Designing a small binder for a bacterial amidase

How can a small helical protein grip a surface where greasy rings sit among acidic and basic side chains? It must cover the nonpolar patches while giving the polar groups partners that make up for the water they lose. The target here is an N-acetylmuramoyl-L-alanine amidase from the bacterial candidate phyla, and the binder is a 65-residue miniprotein. All structures and binding effects come from computation, with none measured.

Target sequence: MGVSQPGTLTVVIDAGHGGDDTGGIGVDNVTEKAIVLQIAHLIALESVNSPKIKILLTRSADQYLAPGERLARARGAQAFLSLHLNFSYDPRMRGITAVVPDKADPHTHALADALRARLISATKSPDLGTQTAPLWLRRLPIPAVQLNVGFITNPQEARQLAQLAYQKRIAQAIVAALEEFF

Starting binder: SLDEFAEIAYKRFLEMAKIRGQEKHISPKLTLESYKKFALKKFKSPEELDIFPGIGEVDDVNDYL

Do R12P and F52Y together raise, lower or preserve binding? They are predicted to lower it. The binder's Arg12, in helix 1, packs against target Tyr89, which proline only grazes. In helix 3, Phe52 rests on target Leu128 and Phe151, whereas tyrosine finds no steady partner. Proline may disturb the helix, and a hydroxyl may suit the greasy patch poorly, but their effects cannot be separated.

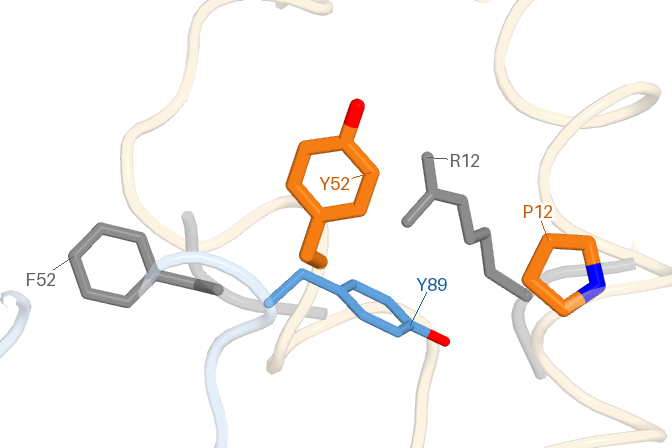
R12P and F52Y near target Tyr89, with old side chains in gray, new ones in orange and target residues in blue. Throughout, dashed lines are the polar contacts of just the one model drawn; only those that persist from model to model count as bonds in the text.

Which binds more strongly, the F38W and K42M mutant or the best design so far? The unchanged design, by a wide predicted margin. In helix 2, the binder's Phe38 and Lys42 lie against target Pro134 and Ala133. The mutant cannot be placed reliably, so crowding by tryptophan and loss of lysine's charge are only possible explanations.

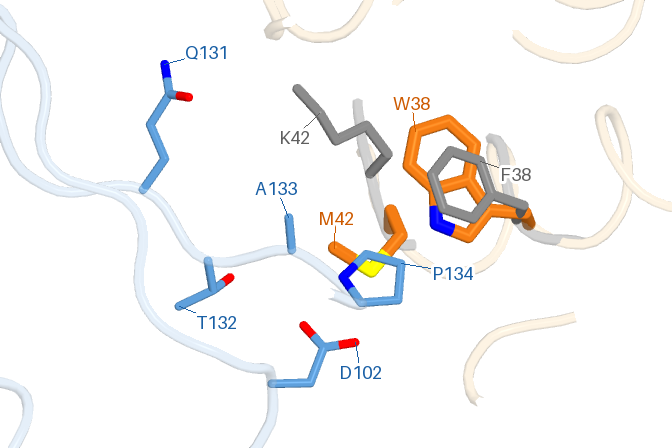
F38W and K42M laid onto the earlier pose, near target Asp102, Ala133 and Pro134.

Does I51R leave the target bound more firmly? Yes, according to the prediction, and it is carried forward. In helix 3, Ile51 touches target Met93 and hydrogen-bonds through its backbone to Ser88, while arginine has no lasting contact. The binder shifts, however: its Lys42 takes over from Lys41 in a salt bridge with target Asp102, and its Phe43 and Phe52 reach target Pro134. The benefit probably comes from this new seating.

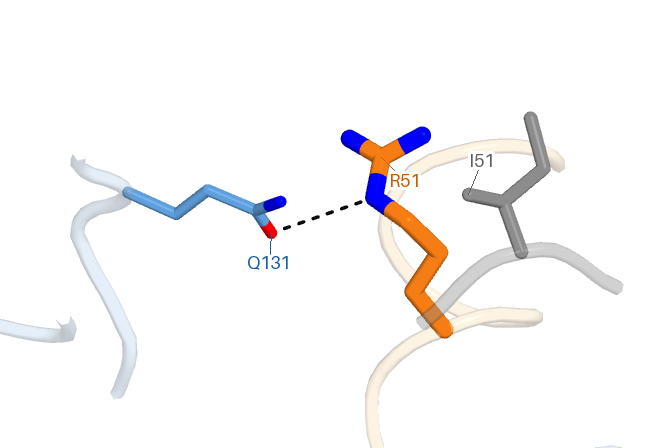
I51R beside target Gln131.

What does H25Y do to binding? It lowers predicted binding sharply. Both rings at this binder loop position pack against target Tyr64, but only histidine hydrogen-bonds to target Asp20. The pose also moves, taking the binder's Lys42 from target Asp102 and Pro134, so the damage may extend beyond the lost bond.

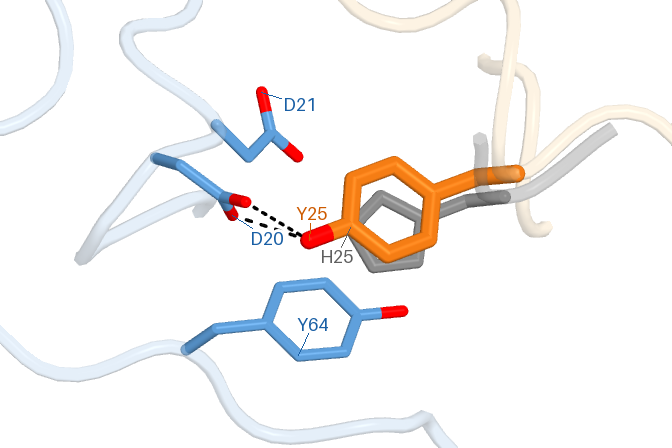
H25Y beside target Asp20, Asp21 and Tyr64.

How does E57D rank against the best design so far? It is predicted to be weaker. The binder's loop residue Glu57 hydrogen-bonds to target His17, despite the like charge of target Glu32 nearby. Aspartate, one carbon shorter, only brushes His17 and His84. The binder shifts and loses its bridge to Asp102, so reach seems to matter in this setting.

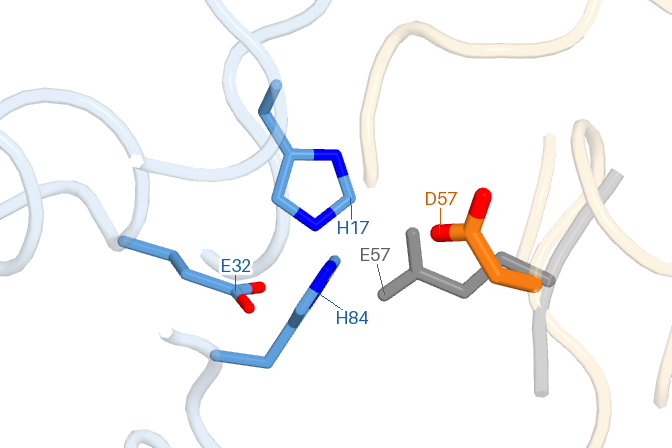
E57D among target His17, Glu32 and His84.

Is the target held more firmly with R12K, Q22D, F52N and Y64E? No, far less firmly in the prediction, with no trustworthy pose. Beforehand, the binder's Arg12 grazes target Tyr89, its Gln22 meets His17, and its Phe52 and Tyr64 both cover Pro134. Trading those two rings for polar groups plausibly costs packing, though no single replacement can be blamed.

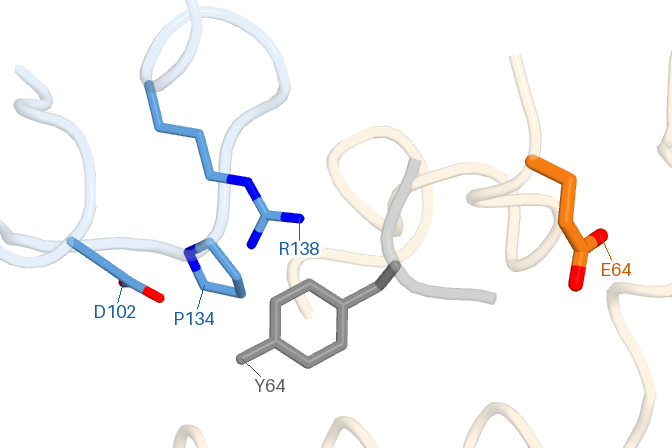
Y64E laid onto the earlier pose, near target Asp102, Pro134 and Arg138.

Does E48Q raise, lower or preserve binding? The prediction is that it lowers it. This replacement removes a negative charge from helix 3, but neither side chain steadily touches the target. The contacts do not explain the result.

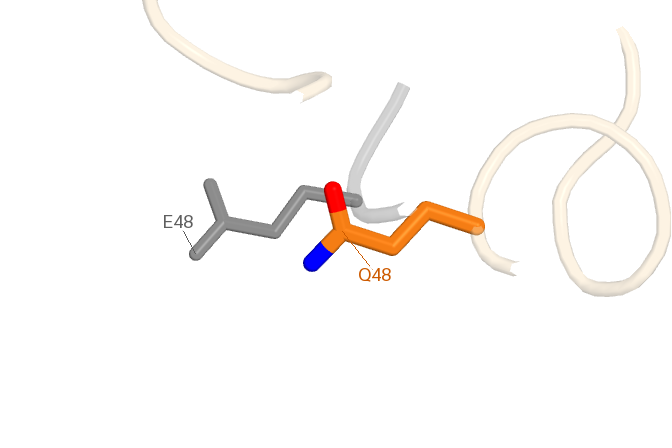
E48Q, with no target residue close enough to be drawn.

Which is the stronger binder, the F38L mutant or the best design so far? The design with phenylalanine is predicted to be stronger. Its ring in helix 2 packs against target Pro134, a contact leucine fails to keep. The binder's Lys42 also leaves Pro134, and its Ile55 loses target Val99 and Gln146. A flat aromatic face appears to suit the proline better than a smaller, branched chain.

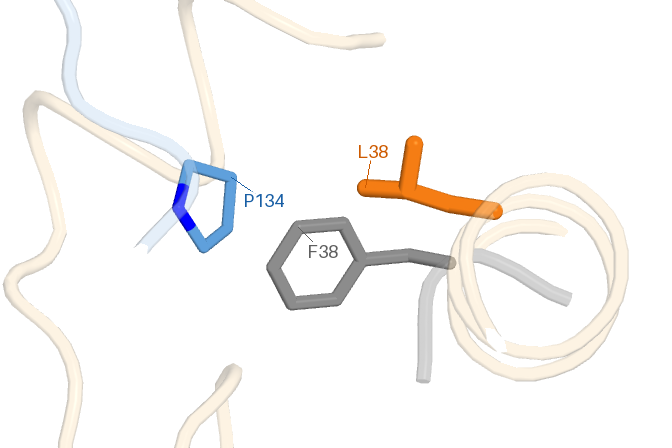
F38L beside target Pro134.

Do E15F, M16I, R20L and D60W tighten the hold? No, they are predicted to loosen it greatly, and the pose becomes uncertain. In the unchanged binder, Glu15 skims target Tyr89, Met16 and Arg20 lean on target Phe87, and Asp60 in helix 4 hydrogen-bonds to the backbone of target Trp136. Three charged residues become hydrophobic, and tryptophan cannot accept that bond as a carboxylate does, but the cause remains unresolved.

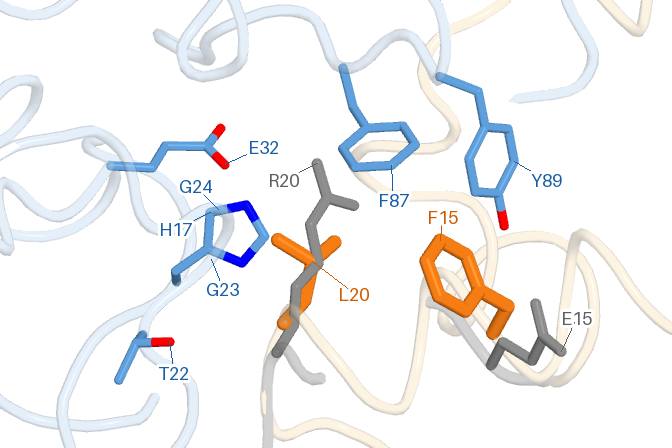
E15F and R20L laid onto the earlier pose, near target Gly23, Glu32, Phe87 and Tyr89.

What happens to binding with Q22E, R51E, G54D and E57M? It drops steeply in the prediction, and no dependable pose emerges. The binder's Gln22 and Glu57 both contact target His17 beforehand, while Arg51 has no steady partner and Gly54 lies near target Asn86, Phe87 and Asn148. Methionine cannot replace glutamate's hydrogen bond, and the new acids may fit poorly beside a site that has acids of its own.

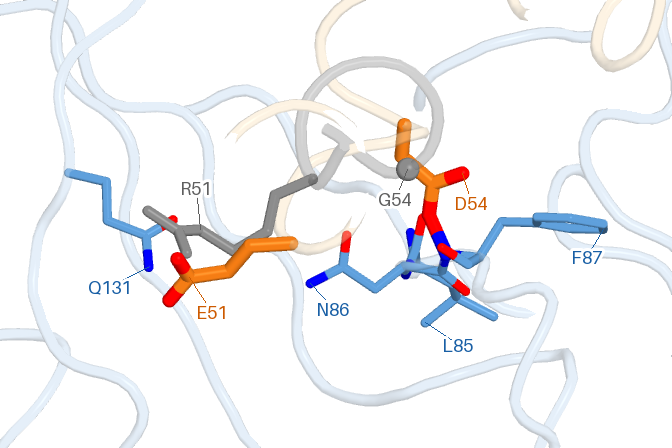
R51E and G54D near target Asn86, Phe87 and Gln131.

Where does H25Y combined with E57D rank? Below the best design so far in predicted binding. The binder's Tyr25 stays on target Tyr64, but the hydrogen bonds from position 25 to target Asp20 and from 57 to His17 both go. Its Arg20 picks up His17, apparently too little to offset the further loss of contacts at Asp102 and Pro134.

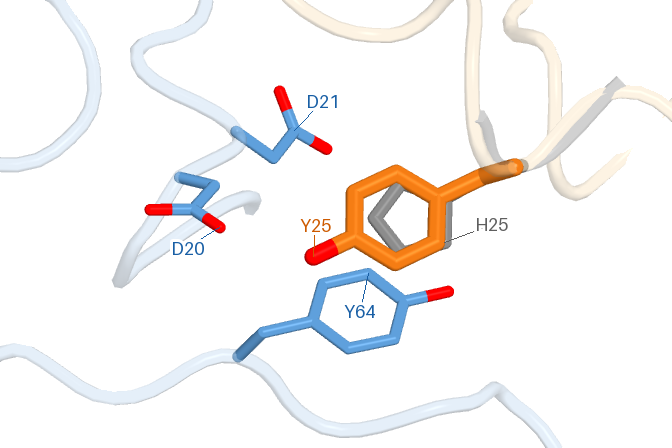
H25Y in the double mutant, beside target Asp20, Asp21 and Tyr64.

Does K42H give a firmer grip? No, the modelled grip is weaker. Histidine in helix 2 packs against target Ala133 and Pro134 but, being shorter and mostly neutral, drops lysine's salt bridge to Asp102. The binder's Lys41 takes up that bridge, yet its Phe43 and Phe52 leave Pro134. Lys42 may therefore help position the surrounding packing.

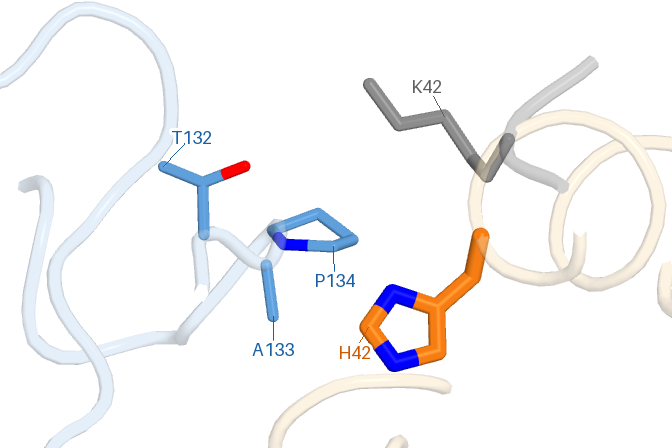
K42H beside target Thr132, Ala133 and Pro134.

Do K42H, G54W, E57T and D59E raise, lower or preserve binding? They lower it greatly in the prediction. The binder's His42 lacks the bridge to target Asp102, Thr57 lacks the bond to His17, and bulky Trp54 finds no steady partner. In helix 4, Glu59 stays on target Pro67 and gains a hydrogen bond to target Tyr64, but approaches the like charge of Asp21. Several costs probably add up.

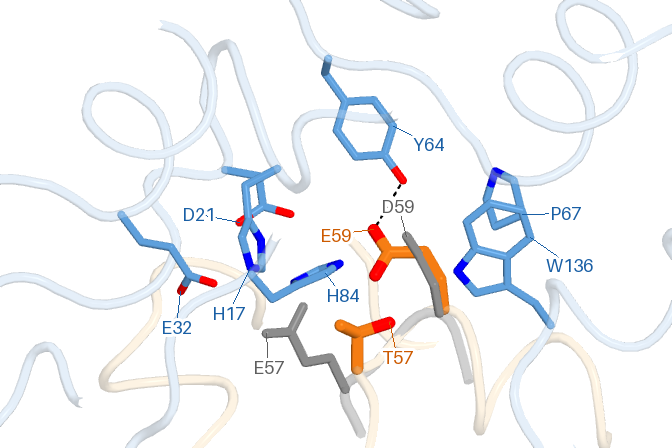
D59E and E57T near target His17, Asp21, Tyr64 and Pro67.

Which binds better, the best design so far or a mutant with I19L, K24H, I55L and D63S? The former, by far, in the prediction, and the mutant's pose is unreliable. The binder's Ile19 has no steady contact, but its Ile55 packs on target Val99, its Lys24 pairs with target Asp20, and its Asp63 pairs with target Arg138 and Arg139. Removing charge partners on two sides of the site is a plausible cause.

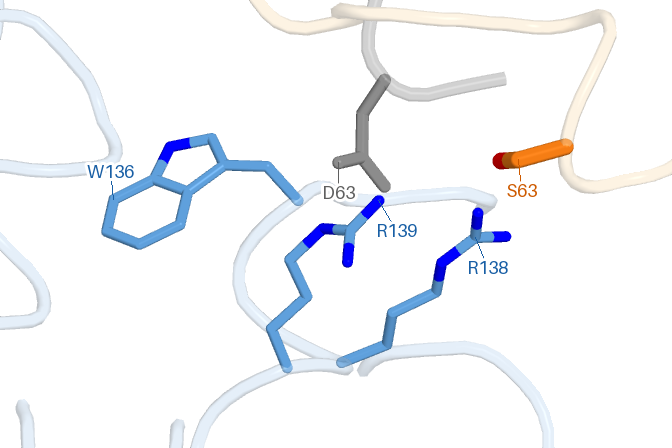
D63S laid onto the earlier pose, near target Trp136, Arg138 and Arg139.

Is the target bound more firmly with M16I, Q22A, G54E and E57D? No, less firmly, as modelled. The binder's Ile16 keeps methionine's contact with target Phe87, and Glu54, like glycine, only brushes Asn86 and Phe87. Ala22 and Asp57 give up the packing and hydrogen bond at target His17, and the Asp102 bridge disappears. Those losses may account for the decline.

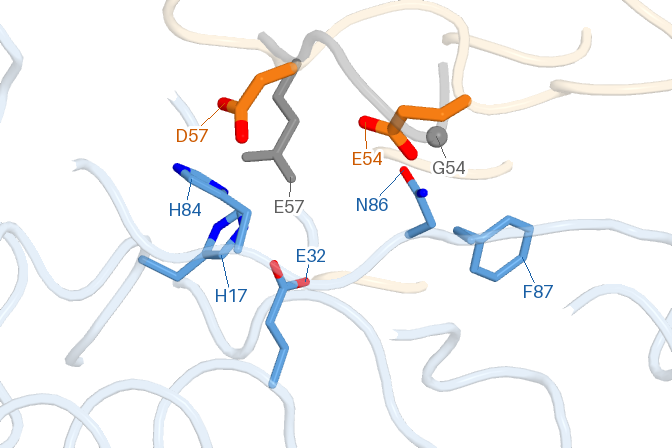
E57D and G54E near target His17, His84, Asn86 and Phe87.

How does binding respond to H25Y, R51M, P53V and E57D? It is predicted to rise, and all four are carried forward. The binder's Tyr25 and Asp57 again forgo the hydrogen bonds to target Asp20 and His17. In helix 3, Met51 packs against target Gln131 where arginine had no steady contact, while neither proline nor valine at 53 engages the target. Since H25Y with E57D fares worse without them, R51M, P53V or both appear to supply the gain, perhaps through new packing or a more accommodating backbone.

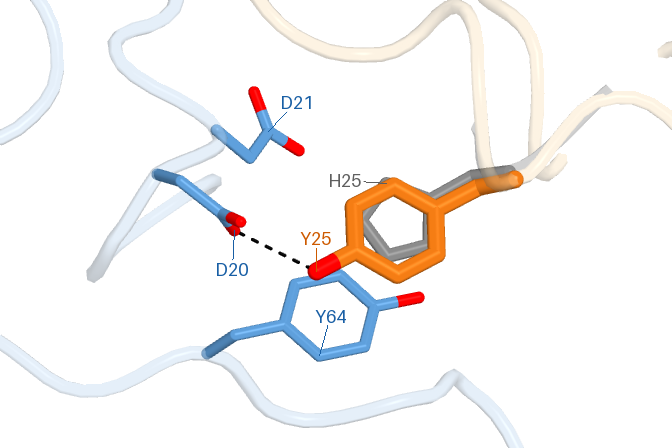
H25Y in this four-replacement mutant, beside target Asp20, Asp21 and Tyr64.

Which is stronger, the I19E and E48Q mutant or the best design so far? The mutant is predicted to be stronger, and both replacements stay. In helix 1, Ile19 grazes target Thr22 and Ile25, and glutamate grazes only Ile25; position 48 remains without a partner. Elsewhere, the binder's Gly54 gains a backbone hydrogen bond with target Phe87, its Arg20 reaches Gly24, and its Ile55 reaches Asn148. The benefit looks indirect. E48Q alone hurt an earlier design, but the background has changed, so I19E cannot take sole credit.

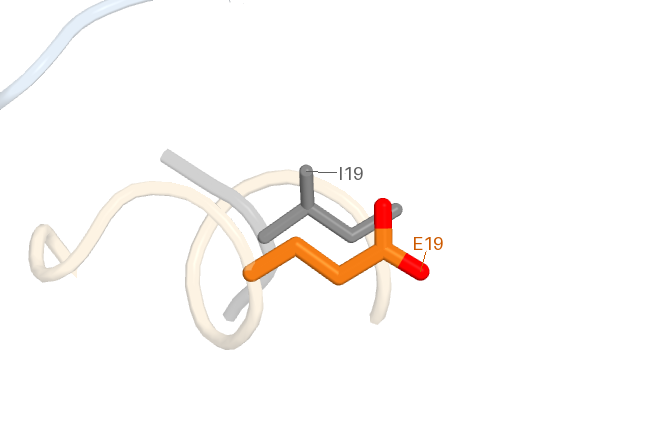
I19E, with no target residue close enough to be drawn.

Do R12W, Q22N, K24N and D63Y leave the target held more firmly? No, much less firmly in the prediction. The binder's Trp12 adds target Phe87 to its contact with Tyr89, but Asn22 keeps only the bond to Asp21 and loses His17. Asn24 gives up the salt bridge to target Asp20, and Tyr63 packs against Trp136 and Arg139 without aspartate's bridges to the two arginines. Aromatic packing seems a poor exchange for these polar links.

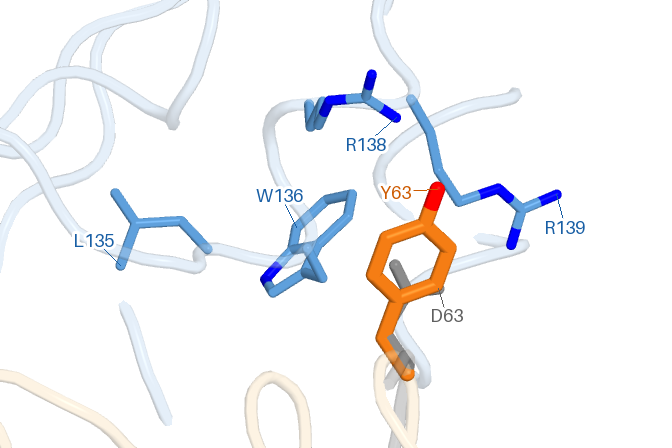
D63Y among target Leu135, Trp136, Arg138 and Arg139.

The best design overall carries I19E, H25Y, E48Q, I51M, P53V and E57D. It is predicted to bind far better than the starting binder, with a confidently modelled interface.

Final binder: SLDEFAEIAYKRFLEMAKERGQEKYISPKLTLESYKKFALKKFKSPEQLDMFVGIGDVDDVNDYL

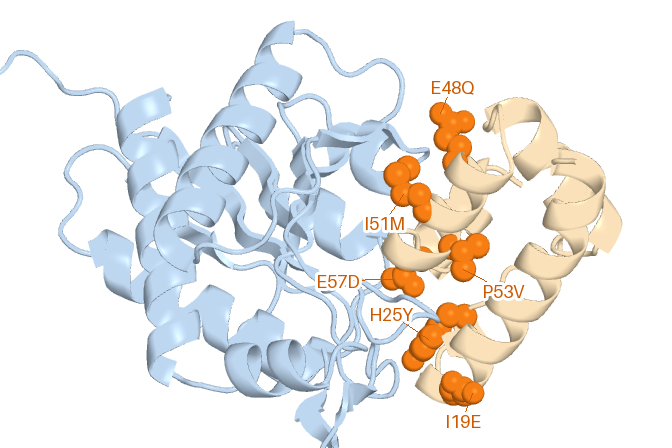
The final complex, with the target in pale blue, the binder in pale orange and side chains that differ from the start as orange spheres.

The predictions favor a binder that surrounds target Pro134 with aromatic rings, here Phe38, Phe43, Phe52 and Tyr64. Further packing comes from the binder's Met16 on target Phe87, Arg12 on Tyr89, Met51 on Gln131 and Ile55 on Val99, with Gly54 bonding backbone to backbone with Phe87. They also favor matched charges: lysines at binder positions 24 and 42 for target Asp20 and Asp102, and aspartate at 63 for target Arg138 and Arg139. The binder's Gln22 supplies hydrogen bonds to target His17 and Asp21, and its Asp60 to the Trp136 backbone.

The predictions disfavor leucine at 38 and histidine at 42 directly. Evidence against removing the other charge partners, or adding a side chain at 54, comes only from combined replacements. Tyr25, Gln48 and Asp57 each lower predicted binding alone yet belong to the best design, so they are best judged together with the replacements that accompany them.